Tuning a minibinder against an Asanoa DUF222 domain-containing protein

The target, a DUF222 domain-containing protein from Asanoa, or possibly one domain of it: MTGVDKLEQDVRTLLAAGDDPGAALDALPLLRTIRDRIDATESALIESARLGGASWATIAGALGLATRQAAEQRYLRLTGDQSRDVRPTRQTRQRQRSVDTQHGPAIAHLRATARTLLRRIEADAAWPDRFPRATLAHDTLKLAADAPPGALFSLATSVIDDLGPAHLPEPIQKAADDLRTALS

The starting minibinder, 71 residues long: MRTKAAKLADLKEILKRLRAAKQFVEGNIQRLIDDGESPESVADYIESIAALAGLERNIREYERKIAEAER

Predicted complex (target, then binder):
């Protein structure tokens, strides 16, 4: 079952649960998952509109908000940028975990292998000196580990290309081989 | 010790990789638009928009880093 089919089924299950007290209780965790996806999508749509040239006033109108400042503040709340650096990684990780589950076990496995490779590279104090592209591979892998599924695949492929003929320590070589297999 | 030029080259290569990932996601969005307005296509479209926005945020960050490194 694809992630699209799962989302559609989850919404249908949620809507059907309104009249049944037992089903309603079971649907509450589902509602949280859908709400998290809606929040992520809203921030993404606001960003896309801004990149397309829409004013904050136009965005406020589209969101049903009275002022441009209200739209800006809503966006800041959705993104977690409001005056804190605390735990934006945490919200990003929760959102990404939900998306991975919806795209199936293969994407979750790919992300897990990428994160294992990342941890082993970060445990290696000599990593930046092992070959010319080592730092580039490390920095790209950091981006890949938290990327949405399509970007995860693309960025992880670049990492494997960087590692190509390099002579790697055994624990890192094993993790790189696992990542290469997950990308196949 | 890495030189400023080597660090800048790495930043530019990462930006190139992010732009390539963005093009891949944009192709997926166009395919979903071409497939129409089924409920399945709408859910995939929403997820693809979220992915694109995240990539664009990262692209802006790396553009900023490159500008700083060139100063």
């Amino acid at each position: 079952m694809t992630g699209v089919d799962k989302l559609e089924q989850d919404v249908r299950t949620l809507l059907a649960a309104g009249d049944d007290p037992g089903a309603a209780l079971d649907a509450l965790p589902l509602l949280r998952t859908i709400r998290d996806r809606i929040d992520a999508t809203e921030s993404a749509l606001i960003e896309s509109a801004r990149l397309g040239g829409a004013s904050w006033a136009t965005i406020a109108g589209a969101l049903g908000l009275a002022t441009r400042q209200a739209a800006e503040q809503r966006y800041l709340r959705l993104t977690g940028d409001q005056s804190r650096d605390v735990r934006p990684t945490r919200q990003t990780r929760q959102r990404q975990r939900s998306v991975d589950t919806q795209h199936g076990p293969a994407i979750a496995h790919l992300r897990a292998t990428a994160r294992t490779l990342l941890r082993r590279i970060e445990a290696d104090a000599a990593w930046p000196d092992r070959f010319p592209r080592a730092t580039l591979a490390h920095d790209t892998l950091k981006l890949a580990a938290d990327a949405p599924p399509g970007a995860l695949f693309s960025l992880a492929t670049s990492v494997i290309d960087d590692l190509g003929p390099a002579h790697l320590p055994e624990p890192i070589q094993k993790a790189a081989d696992d990542l290469r297999t997950a990308l196949s | 010790m890495r030189t400023k030029a080597a660090k800048l080259a790495d930043l530019k290569e990462i930006l190139k990789r992010l732009r390539a990932a963005k093009q891949f996601v944009e192709g997926n969005i166009q395919r979903l638009i071409d497939d129409g307005e089924s409920p399945e296509s709408v859910a995939d479209y929403i997820e693809s928009i979220a992915a694109l926005a995240g990539l664009e945020r990262n692209i802006r960050e790396y553009e900023r880093k490159i500008a700083e490194a060139e100063r």

The site is mostly helical. The target offers nonpolar surface at L136, L143 and L155, acidic side chains at D139 and D162, and a stretch from P148 to A151 where a loop runs into a helix. The binder meets it with two helices. All structures and outcomes here are computed rather than measured, and real binding may differ.

Each variant alters the incumbent, the best design so far, and its changes are kept only if it does better.

Binder A51 rests against target P148, and binder N58 grazes target L143. Is A51D+N58K affinity-enhancing, affinity-reducing or affinity-neutral?

Result: Affinity-neutral, by prediction. D51 stays against target P148 and K58 settles onto target L143, but the binder shifts and its E47 loses a hydrogen bond to target H103. Gain and loss may cancel, and the starting design stays.

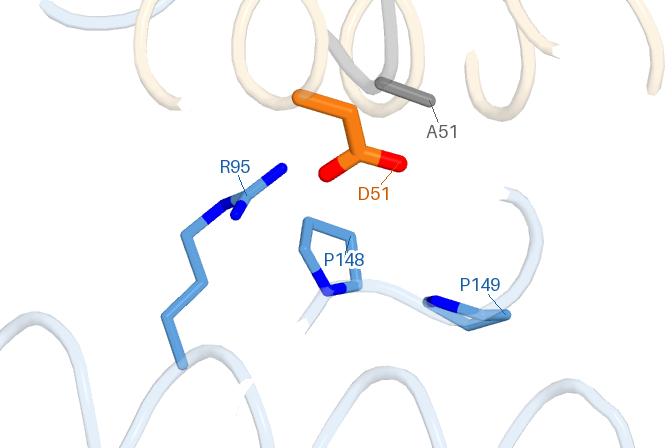
A51D beside target R95, P148 and P149, with the old side chain gray, the new one orange and target residues blue. Throughout, dashed lines are the polar contacts of just the one model drawn; the description keeps to bonds found in a majority of the models.

Binder R2 lies against target T135, while binder R60 has no lasting contact. What is the binding outcome of R2F+R60A?

Result: No meaningful shift is predicted. Neither new residue engages the target, and binder E47 again loses its bond to target H103. Neither lost contact seems essential.

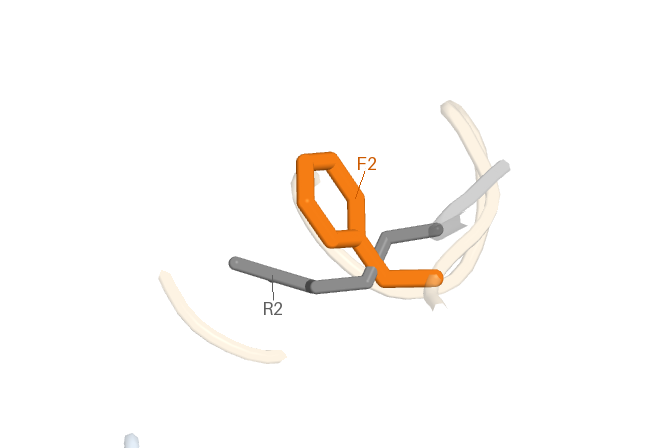
R2F, with the old binder overlaid on the new pose and no target residue near enough to draw.

Binder A51 touches target P148, and binder G54, also in the second helix, has no steady partner. Does A51D+G54W damage the interface?

Result: No, it is predicted to benefit binding, and this variant becomes the incumbent. W54 spreads across target L143, A147, P148, A151 and L155, while D51 hydrogen-bonds to the backbone of target G150 and A151. Binder D10 gains contact with target L136, and binder A21 eases off target A151. The large ring probably fills nonpolar space that glycine leaves empty, and aspartate suits the exposed backbone amides at the start of a helix. Neither change is tested alone.

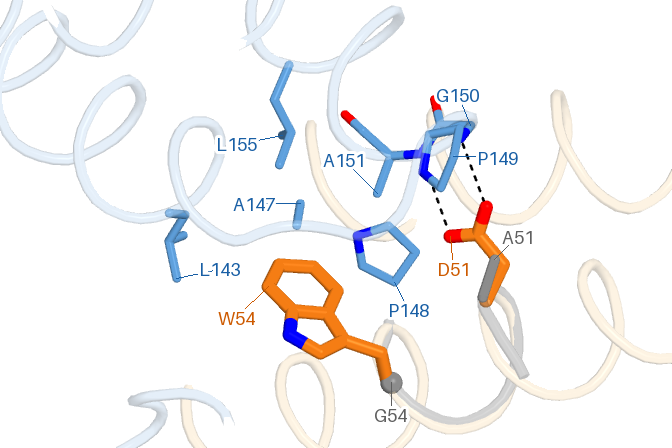
A51D+G54W with target L143, L155 and the stretch from A147 to A151.

In the first helix, binder I14 touches target L136, and binder L18 touches target L143 and L155. Would I14R+L18F help or hurt the interaction?

Result: Hurt, and badly, in the prediction. R14 forms a salt bridge with target D139, as binder E13 does with target R133. However, F18 keeps only target L143, which binder W54 and Y62 both lose, and binder D10 leaves target L136. The bulkier pair may disrupt nonpolar packing that the salt bridges cannot replace.

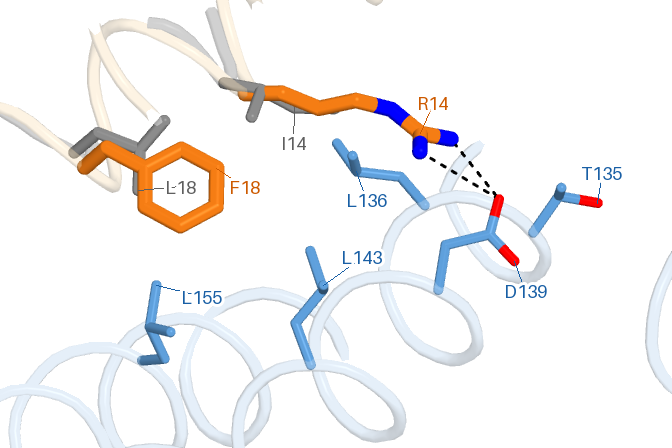
I14R+L18F with target T135, L136, D139, L143 and L155.

Binder A21 skims target A151 and S154, while binder D51 bonds to the target backbone at G150 and A151. If the incumbent acquires A21F+D51F, which way does binding move?

Result: Sharply downward, the model predicts. The binder adopts a different pose, with F21 on target S154 and L155, and F51 on target G150 and A151. The backbone hydrogen bonds are gone, and the two rings may be too large for the previous fit.

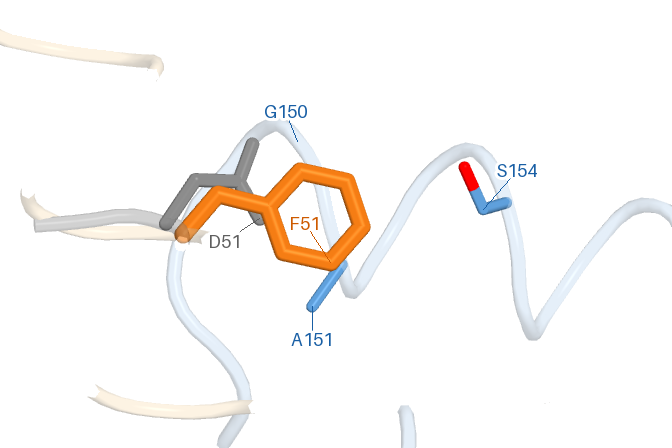
D51F beside target G150, A151 and S154.

Binder R17 forms a salt bridge with target D162, hydrogen-bonds to target T140 and lies along target L136 and S158. Binder A21 makes only glancing contact. How would you categorise the effect of R17N+A21S on affinity?

Result: Affinity-reducing, as modelled. In a different pose, S21 hydrogen-bonds to target S154, but N17 only brushes target L155 and S158. Asparagine probably lacks the reach and charge to replace arginine.

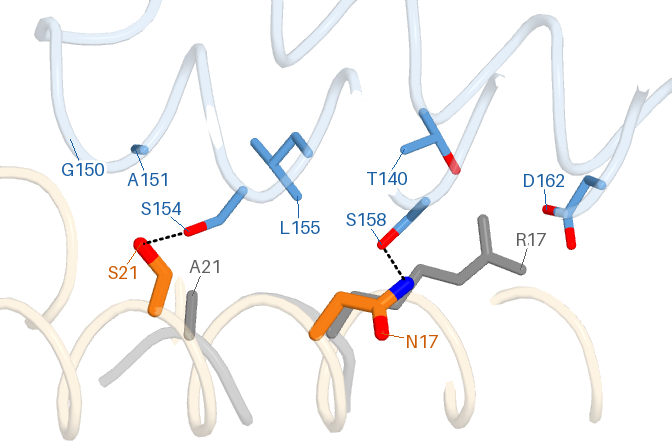
R17N+A21S among target residues including T140, S154, L155, S158 and D162.

Binder A21 still sits lightly by target A151 and S154, and binder D51 still holds the target backbone. What does A21S+D51S do to binding?

Result: No meaningful shift is expected. S21 bonds to target S154 again, while S51 loses the backbone bonds and only skims target P148, P149 and G150. Either those bonds are dispensable or the new one compensates. Since A21S is tolerated here, R17N is the likelier cause of the previous decline.

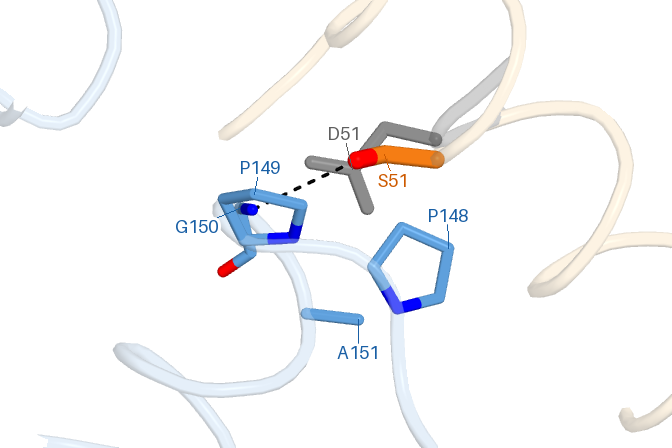
D51S beside target P148, P149, G150 and A151.

Binder D10 and E13 both lean on target L136. Does D10Y+E13Q harm the interface?

Result: No, predicted binding holds. Both new residues keep that contact, and Y10 adds hydrogen bonds to target D139 and the backbone of target T135. These bring no clear gain, perhaps because they replace bonds to water.

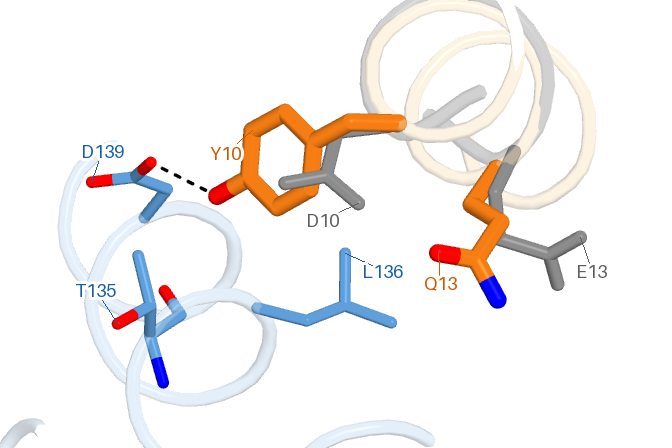
D10Y+E13Q with target T135, L136 and D139.

Binder L18 sits against target L143 and L155, while binder D44 has no stable contact. Would L18V+D44H help or hurt?

Result: Neither, really, according to the prediction. The shorter V18 scarcely reaches those leucines, but H44 meets target H103 and binder R2 gains a salt bridge with target D139. These additions may offset the looser packing.

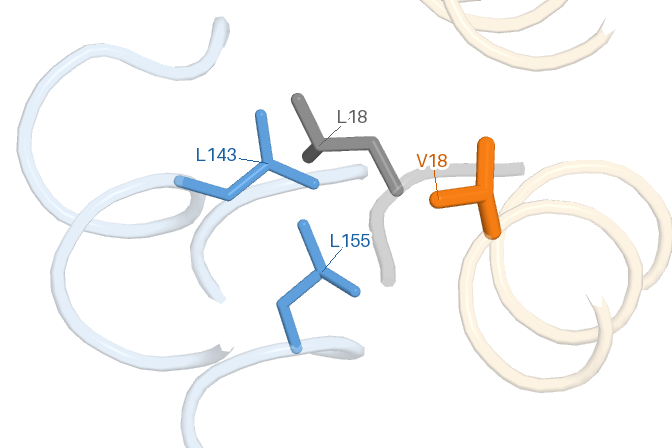
L18V beside target L143 and L155.

Binder I14 contacts target L136, and binder Y62 contacts target L143. Suppose the incumbent takes on I14L+Y62V: where does binding go?

Result: Probably nowhere, as the prediction stays flat. L14 moves onto target T140 and L143, V62 has no steady contact, and binder D10 loses target L136. Leucine may supply some of the cover that tyrosine gives up.

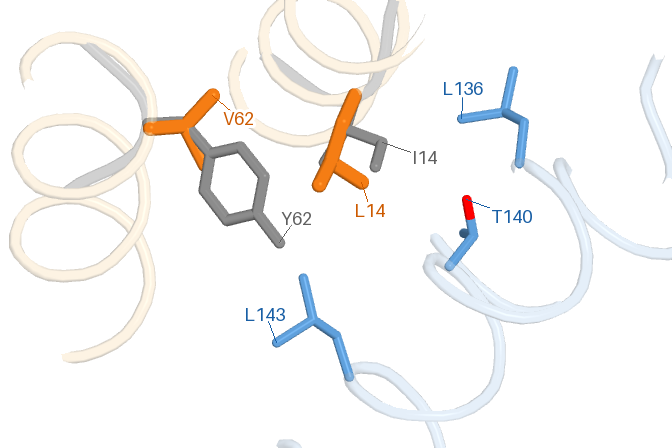
I14L+Y62V with target L136, T140 and L143.

Binder I14 remains on target L136, and binder N58 only just reaches target L143. Does I14V+N58K enhance affinity, reduce it or leave it alone?

Result: It enhances predicted affinity, and both changes join A51D+G54W in the incumbent. K58 lies against target L143, while V14 lightly touches target L136, D139, T140 and L143. As the pose adjusts, binder R2 gains a salt bridge with target D139 and binder D10 a hydrogen bond to target T135. The smaller valine may let the first helix settle while lysine's long carbon chain covers the leucine. N58K brings no gain in its earlier pairing with A51D, so the benefit cannot be assigned to lysine alone.

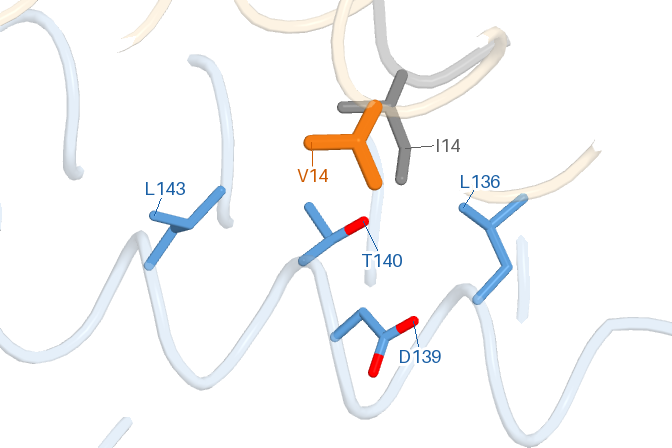
I14V with target L136, D139, T140 and L143.

In this incumbent, neither K16 nor I49 makes lasting contact with the target. What is the binding outcome of K16R+I49H?

Result: No meaningful shift is computed. R16 stays free, while H49 touches target L51 and I107 and forms a hydrogen bond between its backbone and that of target G150. Binder N28 also reaches target L51 and G53. However, binder D51 loses its bond to target G150, and binder D10 its bond to target T135, suggesting an even trade.

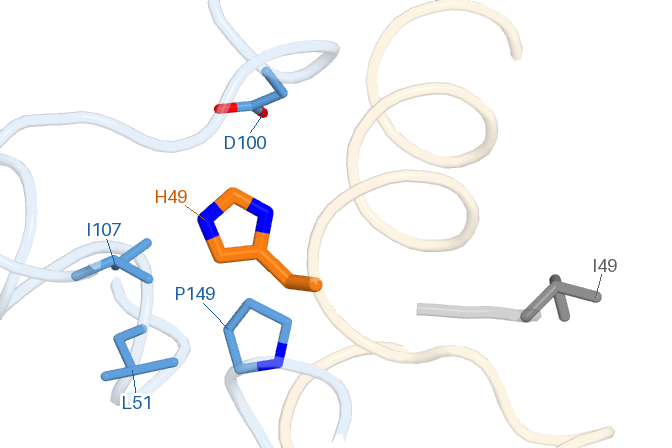
I49H with target L51, D100, I107 and P149.

Binder M1, at the chain's tip, and binder D35, in the first helix, both lack steady partners on the target. Does M1H+D35M damage the interface?

Result: No, binding is expected to hold. H1 reaches target P128, and M35 remains unengaged. A contact from a presumably mobile chain end may be worth little.

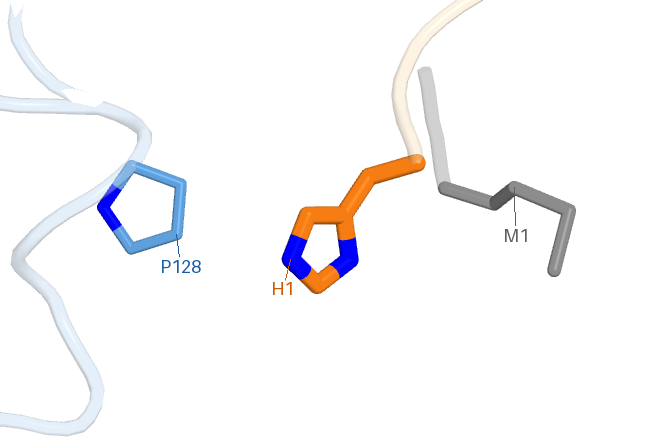
M1H beside target P128.

Binder F24 covers target G150 and F153, while binder A53 has no stable contact. Would F24V+A53G help or hurt the interaction?

Result: Neither, in the model. The binder takes a different pose in which neither new residue holds the target. The contacts do not explain why losing the ring costs so little.

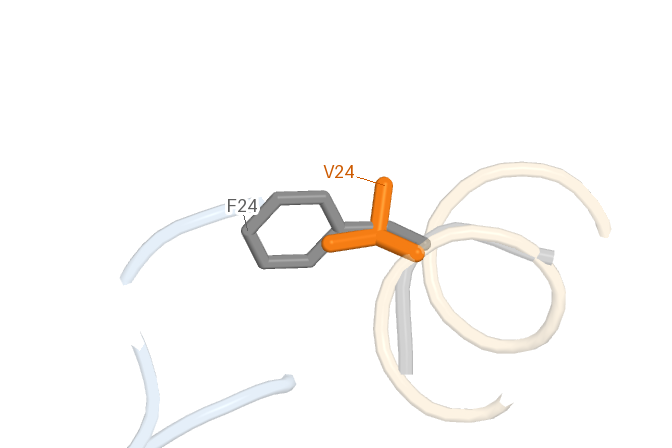
F24V, with the old binder overlaid on the new pose and no target residue close enough to show.

Binder E13 rests on target L136, and binder A53 is still unengaged. If the incumbent acquires E13V+A53E, which way does binding move?

Result: Probably nowhere, with predicted binding level. V13 keeps the contact with target L136, and E53 finds no partner. Glutamate, glutamine and valine all serve at binder position 13, so its charge seems unimportant.

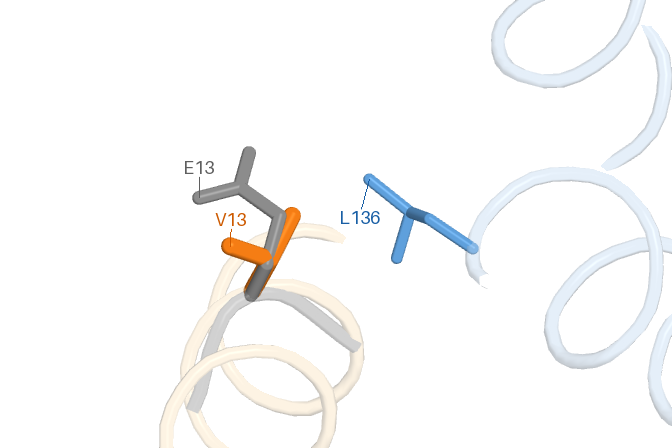
E13V beside target L136.

Binder L18 now touches target L155, while binder R64 has no lasting contact. How would you categorise the effect of L18I+R64I on affinity?

Result: Affinity-neutral, as computed. I18 meets target L143 instead, binder Y62 loses that same leucine, and I64 stays free. One nonpolar contact may be standing in for others.

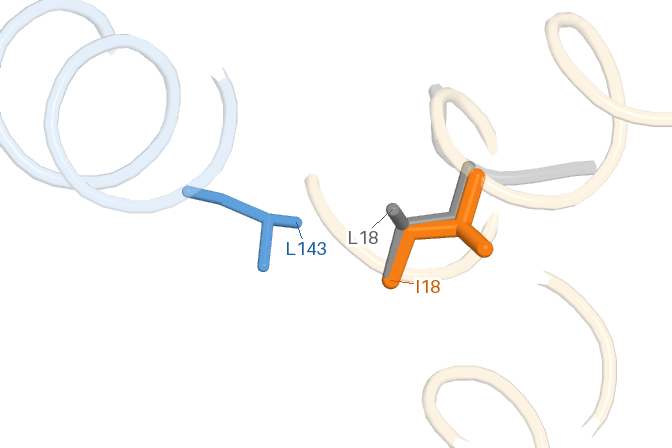
L18I beside target L143.

The best design overall carries I14V+A51D+G54W+N58K. It is predicted to bind better than the start, and its interface is modelled with confidence.

Its sequence: MRTKAAKLADLKEVLKRLRAAKQFVEGNIQRLIDDGESPESVADYIESIADLAWLERKIREYERKIAEAER

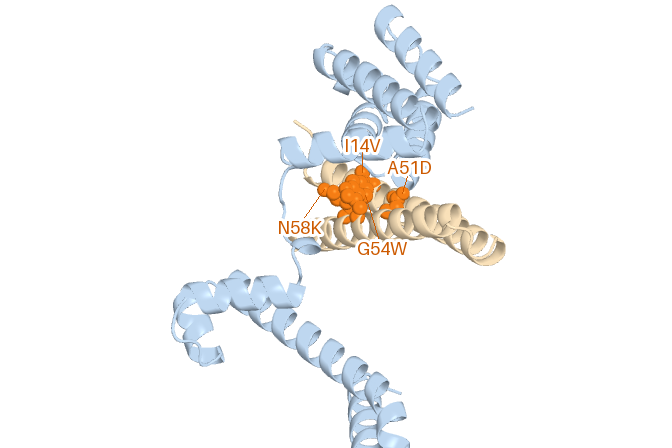
The final complex, with the target pale blue, the binder pale orange and side chains that differ from the start as orange spheres.

The predictions favor a binder that covers the target's nonpolar patch around L143, A151 and L155. Tryptophan at binder position 54 spans it, supported by binder L18, L55, K58 and Y62. A modest aliphatic side chain suits binder positions 14 and 18, with V14 alongside K58 faring best. Every gain comes from a pair of changes, so individual credit remains an inference.

Around that patch, the predictions favor a long, positive side chain at binder position 17 to reach target T140 and D162, and a small polar one at binder position 51, where aspartate can bond to the target backbone at G150 and A151. Alanine or serine fits binder position 21, while binder positions 2, 10, 13, 24 and 62 appear more forgiving.

The changes to avoid in the binder, on these predictions, are added bulk at 14 and 18 together, aromatic rings at 21 and 51 together, and probably a short, neutral replacement for R17. New salt bridges do not appear to make up for disturbed packing on target L143.